Fitting an antibody to a Streptomyces calcium-binding protein

The site on this Streptomyces calcium-binding protein poses a problem of mixed chemistry. Its strands expose aromatic rings among small polar residues and lysines, while the adjoining loops set acidic and basic side chains close together. A binder has to cover the rings without leaving nearby charges buried and unpaired.

Target sequence: MAASSAAAADHGPAVARKTCKVSAYTDRVDRKTDKFGNGAIKCNFTPAYTKLTVTLYKGTKKMATAHCSSHGRSCFKATKEVKDDARIQKWRTKVTGSWGHGKSKTVWSAPMYG

Starting antibody Fv: VH: EVQLVESGGGLIQPGGSLRLSCAASGFTRGSPFMSWVRQAPGKGLEWVSVILRGGMFIYADSVKGRFTISRDNSKNTLYLQMSSLRAEDTAVYYCARRLKFYLDYWGQGTMVTVSS VL: DIQMTQSPFTLSASVGDRVTITCRASQSTGEDVNWYQQKPGKAPKLLIYAAWKQASGVPSRFSGSESGTDFTLTISSLQPEDFATYYCQQNQQPPYTFGQGTKVEIK

Predicted complex (target, then binder):
């Protein structure tokens, strides 16, 4: 709340909602066609834990997976590099993040064709 | 030619501030991952900070709250803003490109000396 | 935090010797350990990543291996240009800590 009201009864600054952001990215290795997935979870508070599962897909096929967990506000992980072939394929990364007591989010990266 | 070139080092008094720069050139594409690593004279390597995907800026405990990593993608430049400097921050500071799990390109380093 | 304990601190060897350097992680890193070579006055150079994979342009005499939390860098036949300081680094989770270093000296 802006501190503009003499009758502003009950609020100082707006209470920030406790949230965690889960992000997913597909990247390629510089100067190579190899792909890897990566993901992050970042919270604006300190949950009991943060965890990620990061899975790189080529089309519908799982190509690599990686995990991390942390007792802090954040966790980041990248998969192993996966060699591409000559055909153009749709690559995406699925990231599932969780933080305490059954809370979770799943996101997908933007697709990368190659 | 792939190059990382650090600058901005020098002599500074304790409590002072200094901004290091790392200019990247010759890469076929920008890296989403950049890091600072330091080495005190005669000592080993110490990881300082990294930028990762997803707005992740991570610091060693020894510098947390005093150092800020940032970058300007339009200039292909990585920065390390250092404040409240201490004698134990005296080191050569390297910027490095982190390709996923490893630091495959390193700059030549810039020396920071914190002394009365 | 994951600590990386490197041994030996200093190693004396002759050209042609097989050299082994060990690094132990204080907890599981999977294969997320790298090895770097550093010569005096120079920036470090990546040798091995993901515990055993050779970086581009690294001679075949350099190899890495792992067993649980123990990681090993081996130089199968030491060359004059291999006298340097070697560092391991874990990359499983921040802080991405380095080992203390192993100086390989000529004798």
């Amino acid at each position: 709340m802006a501190a503009s009201s003499a009758a502003a009864a009950d609020h100082g600054p707006a209470v920030a909602r406790k949230t965690c952001k889960v992000s997913a990215y597909t990247d390629r290795v510089d100067r190579k066609t190899d792909k890897f997935g990566n993901g992050a979870i970042k919270c604006n508070f300190t949950p009991a834990y943060t965890k990620l599962t990061v899975t790189l897909y080529k089309g519908t096929k799982k190509m690599a997976t990686a995990h991390c967990s942390s007792h802090g506000r954040s966790c980041f992980k990248a998969t192993k590099e996966v060699k591409d072939d000559a055909r153009i394929q749709k690559w995406r990364t699925k990231v599932t993040g969780s933080w305490g007591h059954g809370k979770s989010k799943t996101v997908w990266s933007a697709p990368m064709y190659g | 030619e792939v190059q990382l070139v650090e600058s901005g080092g020098g002599l500074i008094q304790p409590g002072g501030s200094l901004r290091l720069s790392c200019a990247a050139s010759g890469f076929t594409r920008g890296s989403p991952f950049m890091s600072w690593v330091r080495q005190a004279p005669g000592k080993g390597l110490e990881w300082v900070s990294v930028i990762l995907r997803g707005g992740m800026f991570i610091y060693a405990d020894s510098v947390k709250g005093r150092f800020t990593i940032s970058r300007d993608n339009s200039k292909n430049t990585l920065y390390l803003q250092m404040s409240s400097l201490r004698a134990e921050d005296t080191a050569v500071y390297y910027c490095a490109r982190r390709l996923k799990f490893y630091l495959d390109y390193w700059g030549q380093g810039t020396m920071v000396t914190v002394s009365s | 935090d994951i600590q990386m304990t490197q041994s030996p601190f200093t190693l004396s060897a002759s050209v042609g010797d097989r050299v082994t350097i060990t690094c132990r992680a204080s907890q599981s890193t999977g294969e997320d350990v790298n090895w770097y070579q550093q010569k005096p006055g120079k920036a470090p150079k990546l040798l091995i990543y993901a515990a055993w994979k050779q970086a581009s342009g690294v001679p075949s005499r350099f190899s890495g291996s792992e067993s649980g939390t123990d990681f090993t860098l081996t130089i199968s036949s030491l060359q004059p240009e291999d006298f340097a300081t070697y560092y391991c680094q874990q990359n499983q989770q921040p802080p991405y800590t380095f080992g203390q270093g192993t100086k390989v000296e000529i004798k």

All structures and binding effects here come from computation, and none from experiment. Binder residues carry the prefix VH or VL, all others belong to the target, and numbering runs sequentially along each chain. Each round tests one mutation on the baseline, the best design up to that point.

Problem: Is the antibody predicted to be a worse binder after VH R53Y than the baseline is?

Solution: Yes, it is predicted to bind far worse. VH R53, in CDR-H2, rests against target Y25 and forms a salt bridge with D27. Tyrosine cannot supply that charge, and the variant finds no reliable pose, so its contacts cannot be read.

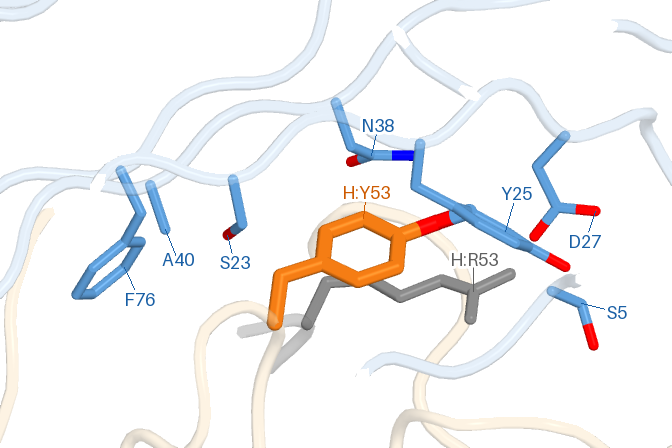
VH R53Y near target Y25, D27 and F76, with the old side chain gray, the new one orange and target residues blue. These views use one predicted model apiece and draw its polar contacts as dashes; a bond that most other predictions lack is treated as absent in the text.

Problem: Suppose VH R53F were introduced. What would happen to predicted binding?

Solution: It would probably weaken. The ring lies against a broad patch including target S23, Y25, N38, A40 and F76, but the salt bridge is gone, as is the backbone hydrogen bond from VH G54 to Y25. The two aromatic substitutions suggest that added packing does not make up for losing the charge pair.

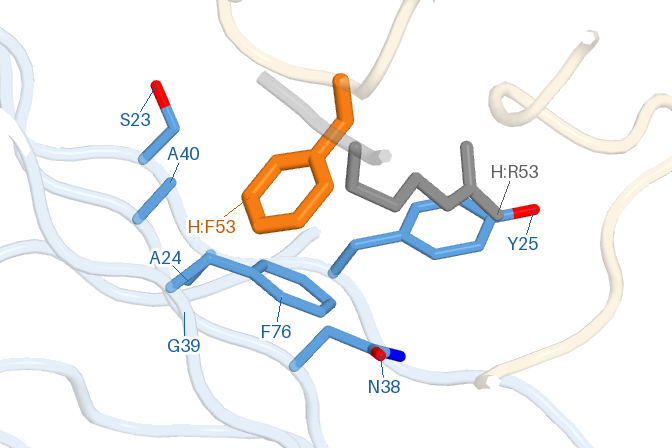
VH R53F with target S23, Y25, N38, A40 and F76.

Problem: Could you check whether VH P32Y gives the target a stronger predicted partner than the baseline?

Solution: No, a much weaker one. VH P32, in CDR-H1, only grazes target D27, and with tyrosine no dependable pose emerges. Proline may be shaping the loop, or the large ring may not fit.

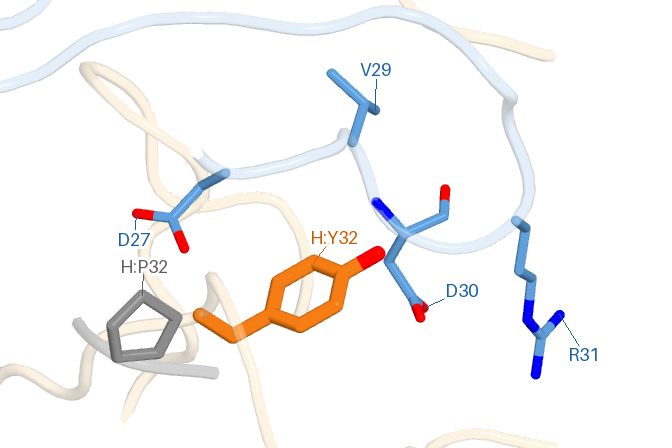
VH P32Y laid onto the earlier pose, with target D27, V29, D30 and R31.

Problem: What is the predicted binding outcome of VH R97K?

Solution: A reduction. VH R97, in CDR-H3, forms a salt bridge with target D30, which lysine scarcely reaches. VH L99 also loses its contact with V29, and VH Y102 its hydrogen bond to E81. The charge is unchanged, so arginine's reach and forked tip probably matter in this pose.

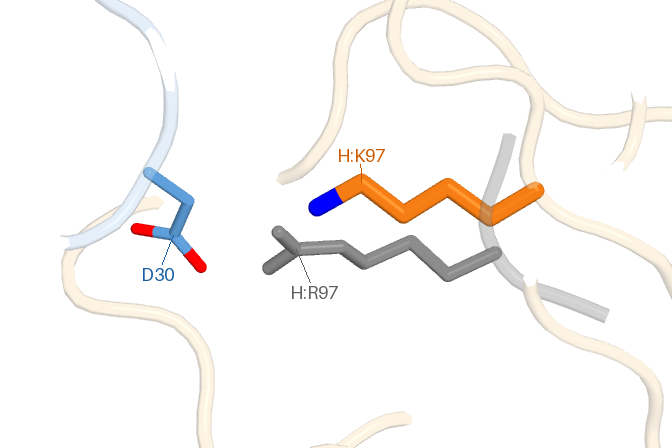
VH R97K with target D30.

Problem: Does the model make the antibody a worse binder after VL P94L than the baseline?

Solution: No, it is predicted to bind better, and this becomes the baseline. VL P94, in CDR-L3, has no lasting target contact. Leucine packs against target C75 and F76 and makes a backbone-to-backbone hydrogen bond with S69. Unlike proline, it has a backbone NH to offer, and its nonpolar side chain suits those neighbors.

The pose also shifts: VH V50 meets F76 and VH P32 meets F36 and N38, while VH F33 leaves F36, and VH G54 and G55 lose backbone hydrogen bonds. The gain may reflect this whole rearrangement.

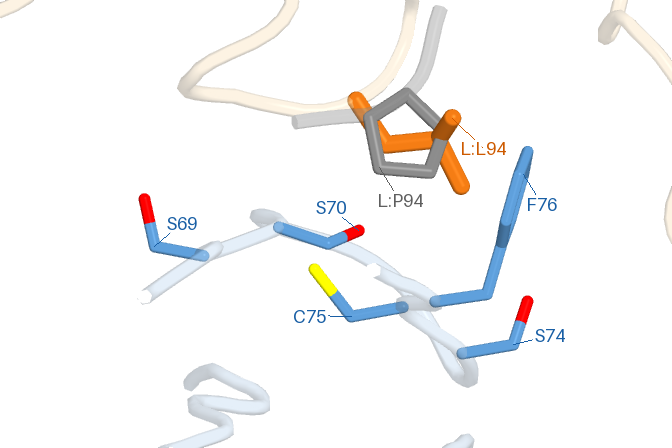
VL P94L, the old binder laid onto the new pose, with target S69, C75 and F76.

Problem: Suppose VL N91H were introduced. How would predicted binding respond?

Solution: It would probably weaken. This CDR-L3 position hydrogen-bonds to target K77 through its backbone, and histidine keeps that bond. Elsewhere, VH M56 loses contact with K21, VH R98 with F36 and VH P32 with N38. The bulkier side chain may disturb how the heavy chain sits.

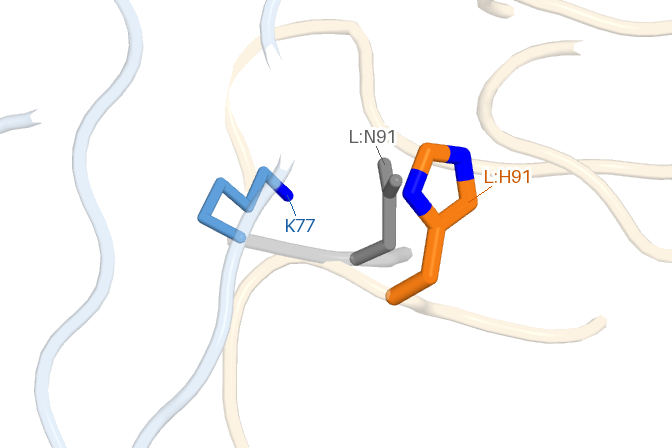
VL N91H with target K77.

Problem: Could you check whether VH L52D makes a stronger partner in the model?

Solution: No, a much weaker one. VH L52, in CDR-H2, lies against target F76. Aspartate instead hydrogen-bonds to S23 and Y25 in a shifted pose, where CDR-H1 loses bonds to D30 and R31. The new polar contacts seem a poor trade for nonpolar cover on F76.

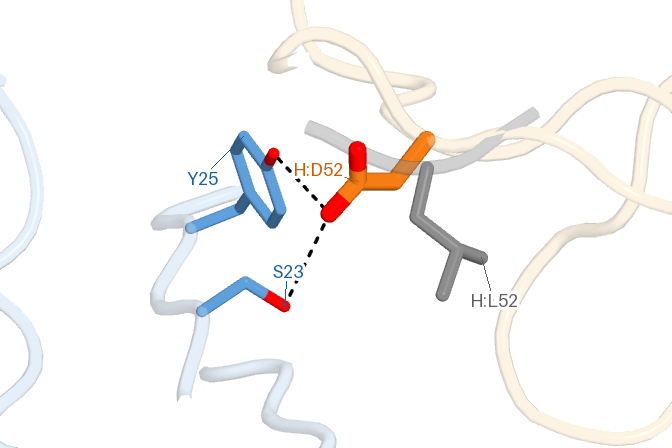
VH L52D, the old binder laid onto the new pose, with target S23 and Y25.

Problem: What is the computed binding outcome of VH F33L?

Solution: A large reduction. VH F33, in CDR-H1, packs against target F76, whereas leucine holds no consistent contact. Being nonpolar is apparently not enough, and the ring's size and flat face may be needed.

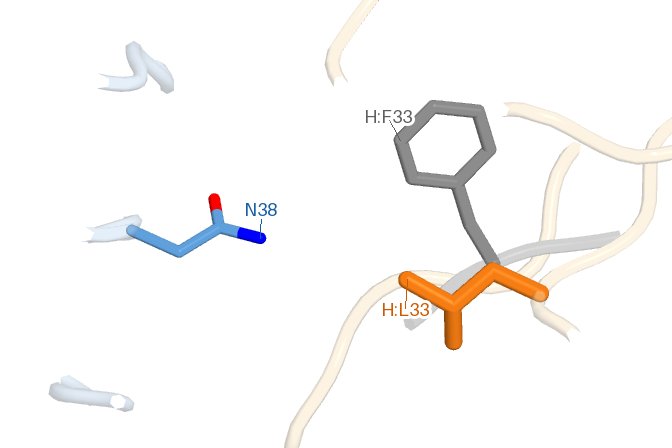
VH F33L, the old binder laid onto the new pose, with target N38.

Problem: Is the antibody expected to be a worse binder after VH I58V than the baseline is?

Solution: Yes, it is expected to bind far worse. Both side chains touch target S74 and F76 from CDR-H2, though the variant loses the hydrogen bond from VL Y49 to E81 and the VH P32 contact with N38. Valine is one carbon smaller and may fit less snugly, but the contacts do not explain so large a drop.

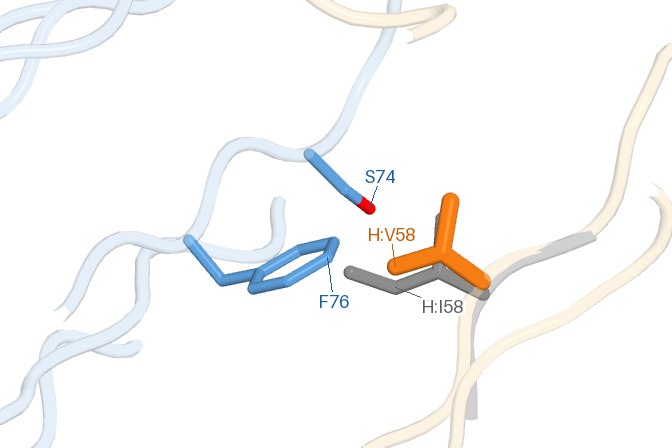
VH I58V with target S74 and F76.

Problem: Suppose VH M56K were introduced. What would happen to predicted binding?

Solution: It would probably weaken greatly. VH M56, in CDR-H2, lies against target K21, A40 and K42, and the variant has no trustworthy pose. Neutral methionine can rest on the hydrocarbon stems of lysines, whereas another positive charge is likely repelled.

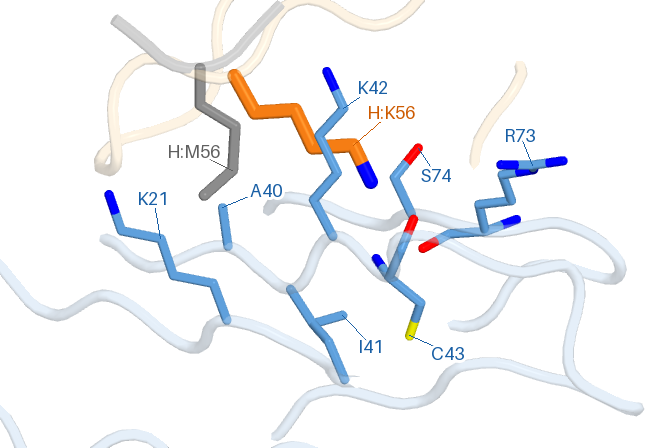
VH M56K laid onto the earlier pose, with target K21, A40 and K42.

Problem: Could you check whether VH P32L gives the target a stronger predicted partner?

Solution: No, a much weaker one. In the current baseline, VH P32 packs against target F36 and N38. Leucine keeps neither contact, and VH G26, T28 and R29 lose backbone hydrogen bonds to D30 and R31. Together with the tyrosine result, this suggests that proline holds CDR-H1 in shape.

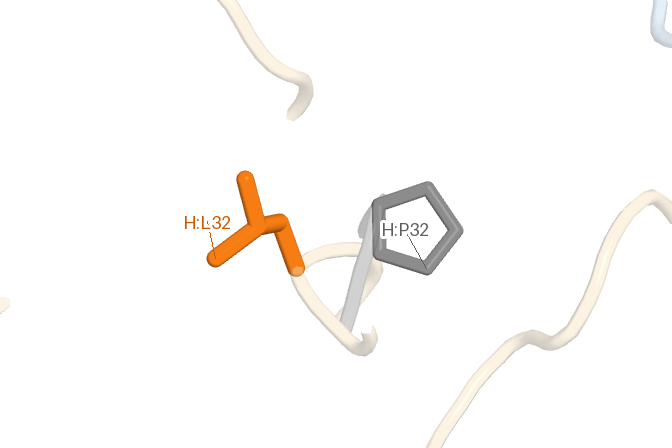
VH P32L, the old binder laid onto the new pose, with no target residue close enough to draw.

Problem: What is the predicted binding outcome of VH T28P?

Solution: A large reduction. VH T28, in CDR-H1, bonds to target D30 through both backbone and side chain, and rests against R31. With proline these contacts vanish, and neighboring VH G26 and R29 lose bonds too. The likely cause is that proline has neither a hydroxyl nor a backbone NH to offer an aspartate.

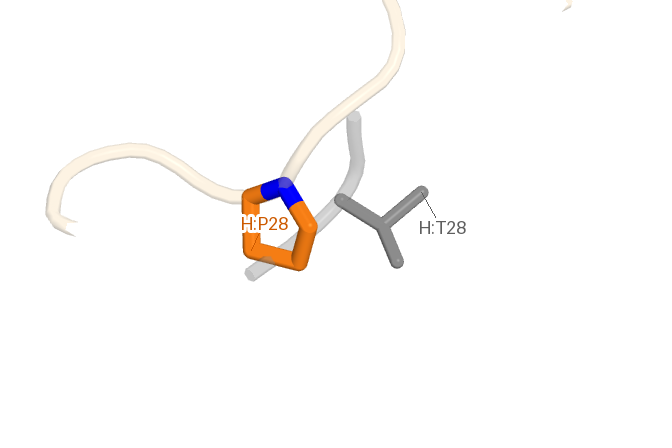
VH T28P, the old binder laid onto the new pose, with no target residue in drawing range.

Problem: Is the antibody predicted to be a worse binder after VH F57Y than the baseline is?

Solution: No, it is predicted to bind about the same, and the baseline stays. This CDR-H2 residue reaches target K42 through its backbone, so the added hydroxyl leaves the bond intact. VH P32 loses touch with N38 here too, suggesting that this contact alone counts for little.

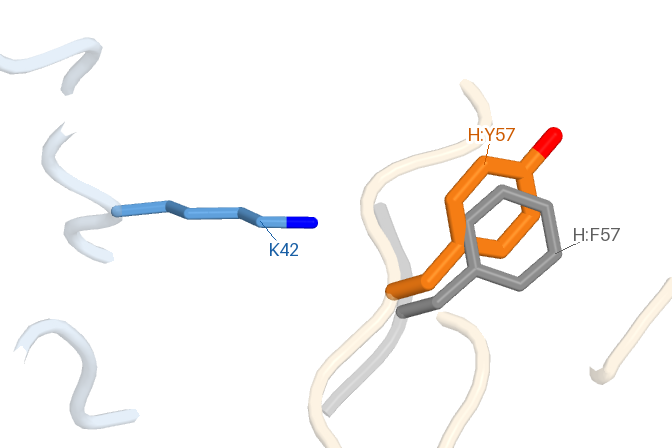
VH F57Y with target K42.

Problem: Suppose VL N91F were introduced. How would modelled binding respond?

Solution: It would probably weaken. The backbone bond to target K77 survives, but VH R98 leaves F36, as it does with histidine, and VL Y49 loses its bond to E81. Since a polar ring and a nonpolar ring both cost something, bulk is a plausible cause.

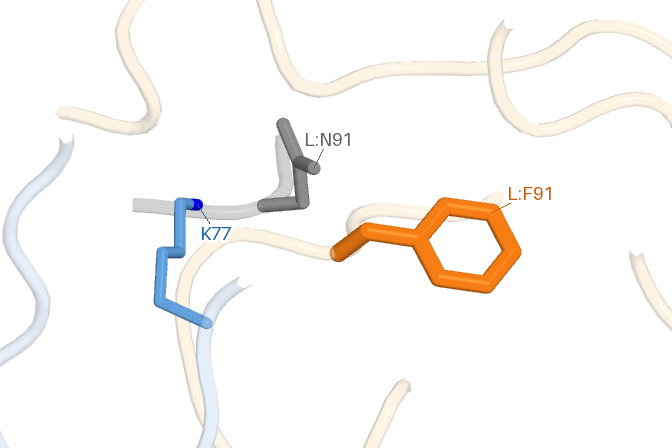
VL N91F with target K77.

Problem: Could you check whether VH R29V makes a stronger partner in the model?

Solution: No, a much weaker one. VH R29, in CDR-H1, lies along target R28 and D30 and makes a backbone hydrogen bond to D30. Valine removes the like-charge pairing with R28 but keeps no stable contact, and VH G26 and T28 lose their bonds as well. Arginine's long side chain appears to be worth the repulsion.

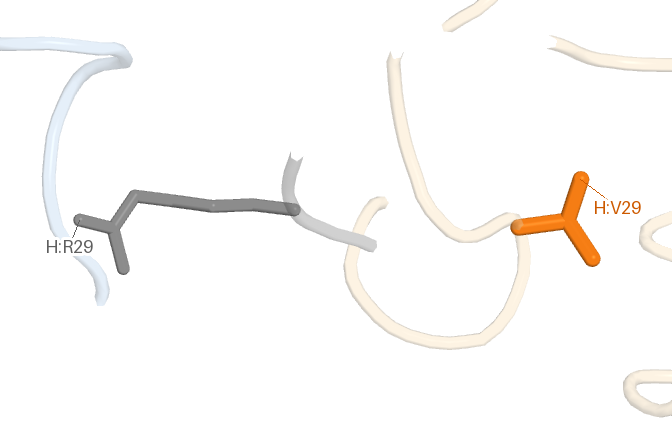
VH R29V, the old binder laid onto the new pose, with no target residue near enough to show.

Problem: What is the predicted binding outcome of VH Y102D?

Solution: An improvement, and the mutation is kept. VH Y102, in CDR-H3, bonds to target E81 in the starting design but has no persistent contact in the current baseline, and neither does aspartate. The one gain is elsewhere, a hydrogen bond from VH R29 to the backbone of R28. The effect seems indirect, and the contacts leave its cause unclear.

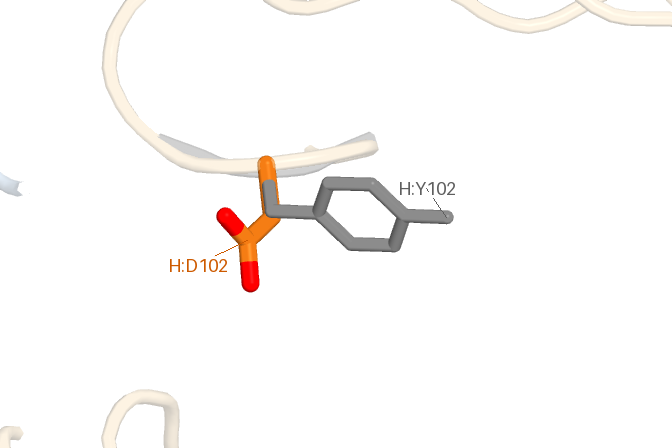
VH Y102D, with no target residue close enough to draw.

The best design overall is VL P94L + VH Y102D. It is predicted to bind far better than the start, with moderate confidence in the modelled interface.

Final sequence: VH: EVQLVESGGGLIQPGGSLRLSCAASGFTRGSPFMSWVRQAPGKGLEWVSVILRGGMFIYADSVKGRFTISRDNSKNTLYLQMSSLRAEDTAVYYCARRLKFDLDYWGQGTMVTVSS VL: DIQMTQSPFTLSASVGDRVTITCRASQSTGEDVNWYQQKPGKAPKLLIYAAWKQASGVPSRFSGSESGTDFTLTISSLQPEDFATYYCQQNQQLPYTFGQGTKVEIK

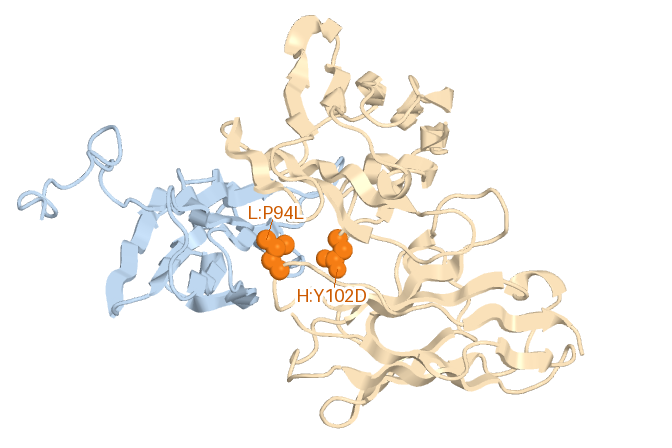
The whole final complex, with the target pale blue, the binder pale orange and the side chains that differ from the start as orange spheres.

The predictions favor a binder that surrounds target F76 with well-fitted nonpolar side chains: an aromatic ring at VH 33, leucine at VH 52 and VL 94, and isoleucine at VH 58. Around that core, they favor arginine at VH 53 for target D27 and neutral methionine at VH 56 beside K42. The target loop at D30 and R31 is best met by a CDR-H1 that keeps VH T28, R29 and P32. Arginine is preferred to lysine at VH 97, though that comparison comes from the starting pose. Compact asparagine suits VL 91, VH 57 accepts phenylalanine or tyrosine, and aspartate is favored at VH 102 without touching the target.

In the models, the changes to avoid are shrinking or charging the side chains around target F76, placing lysine among the target's lysines, putting the tested rings at VH 53 or VL 91, and disturbing the hydrogen bonds of CDR-H1.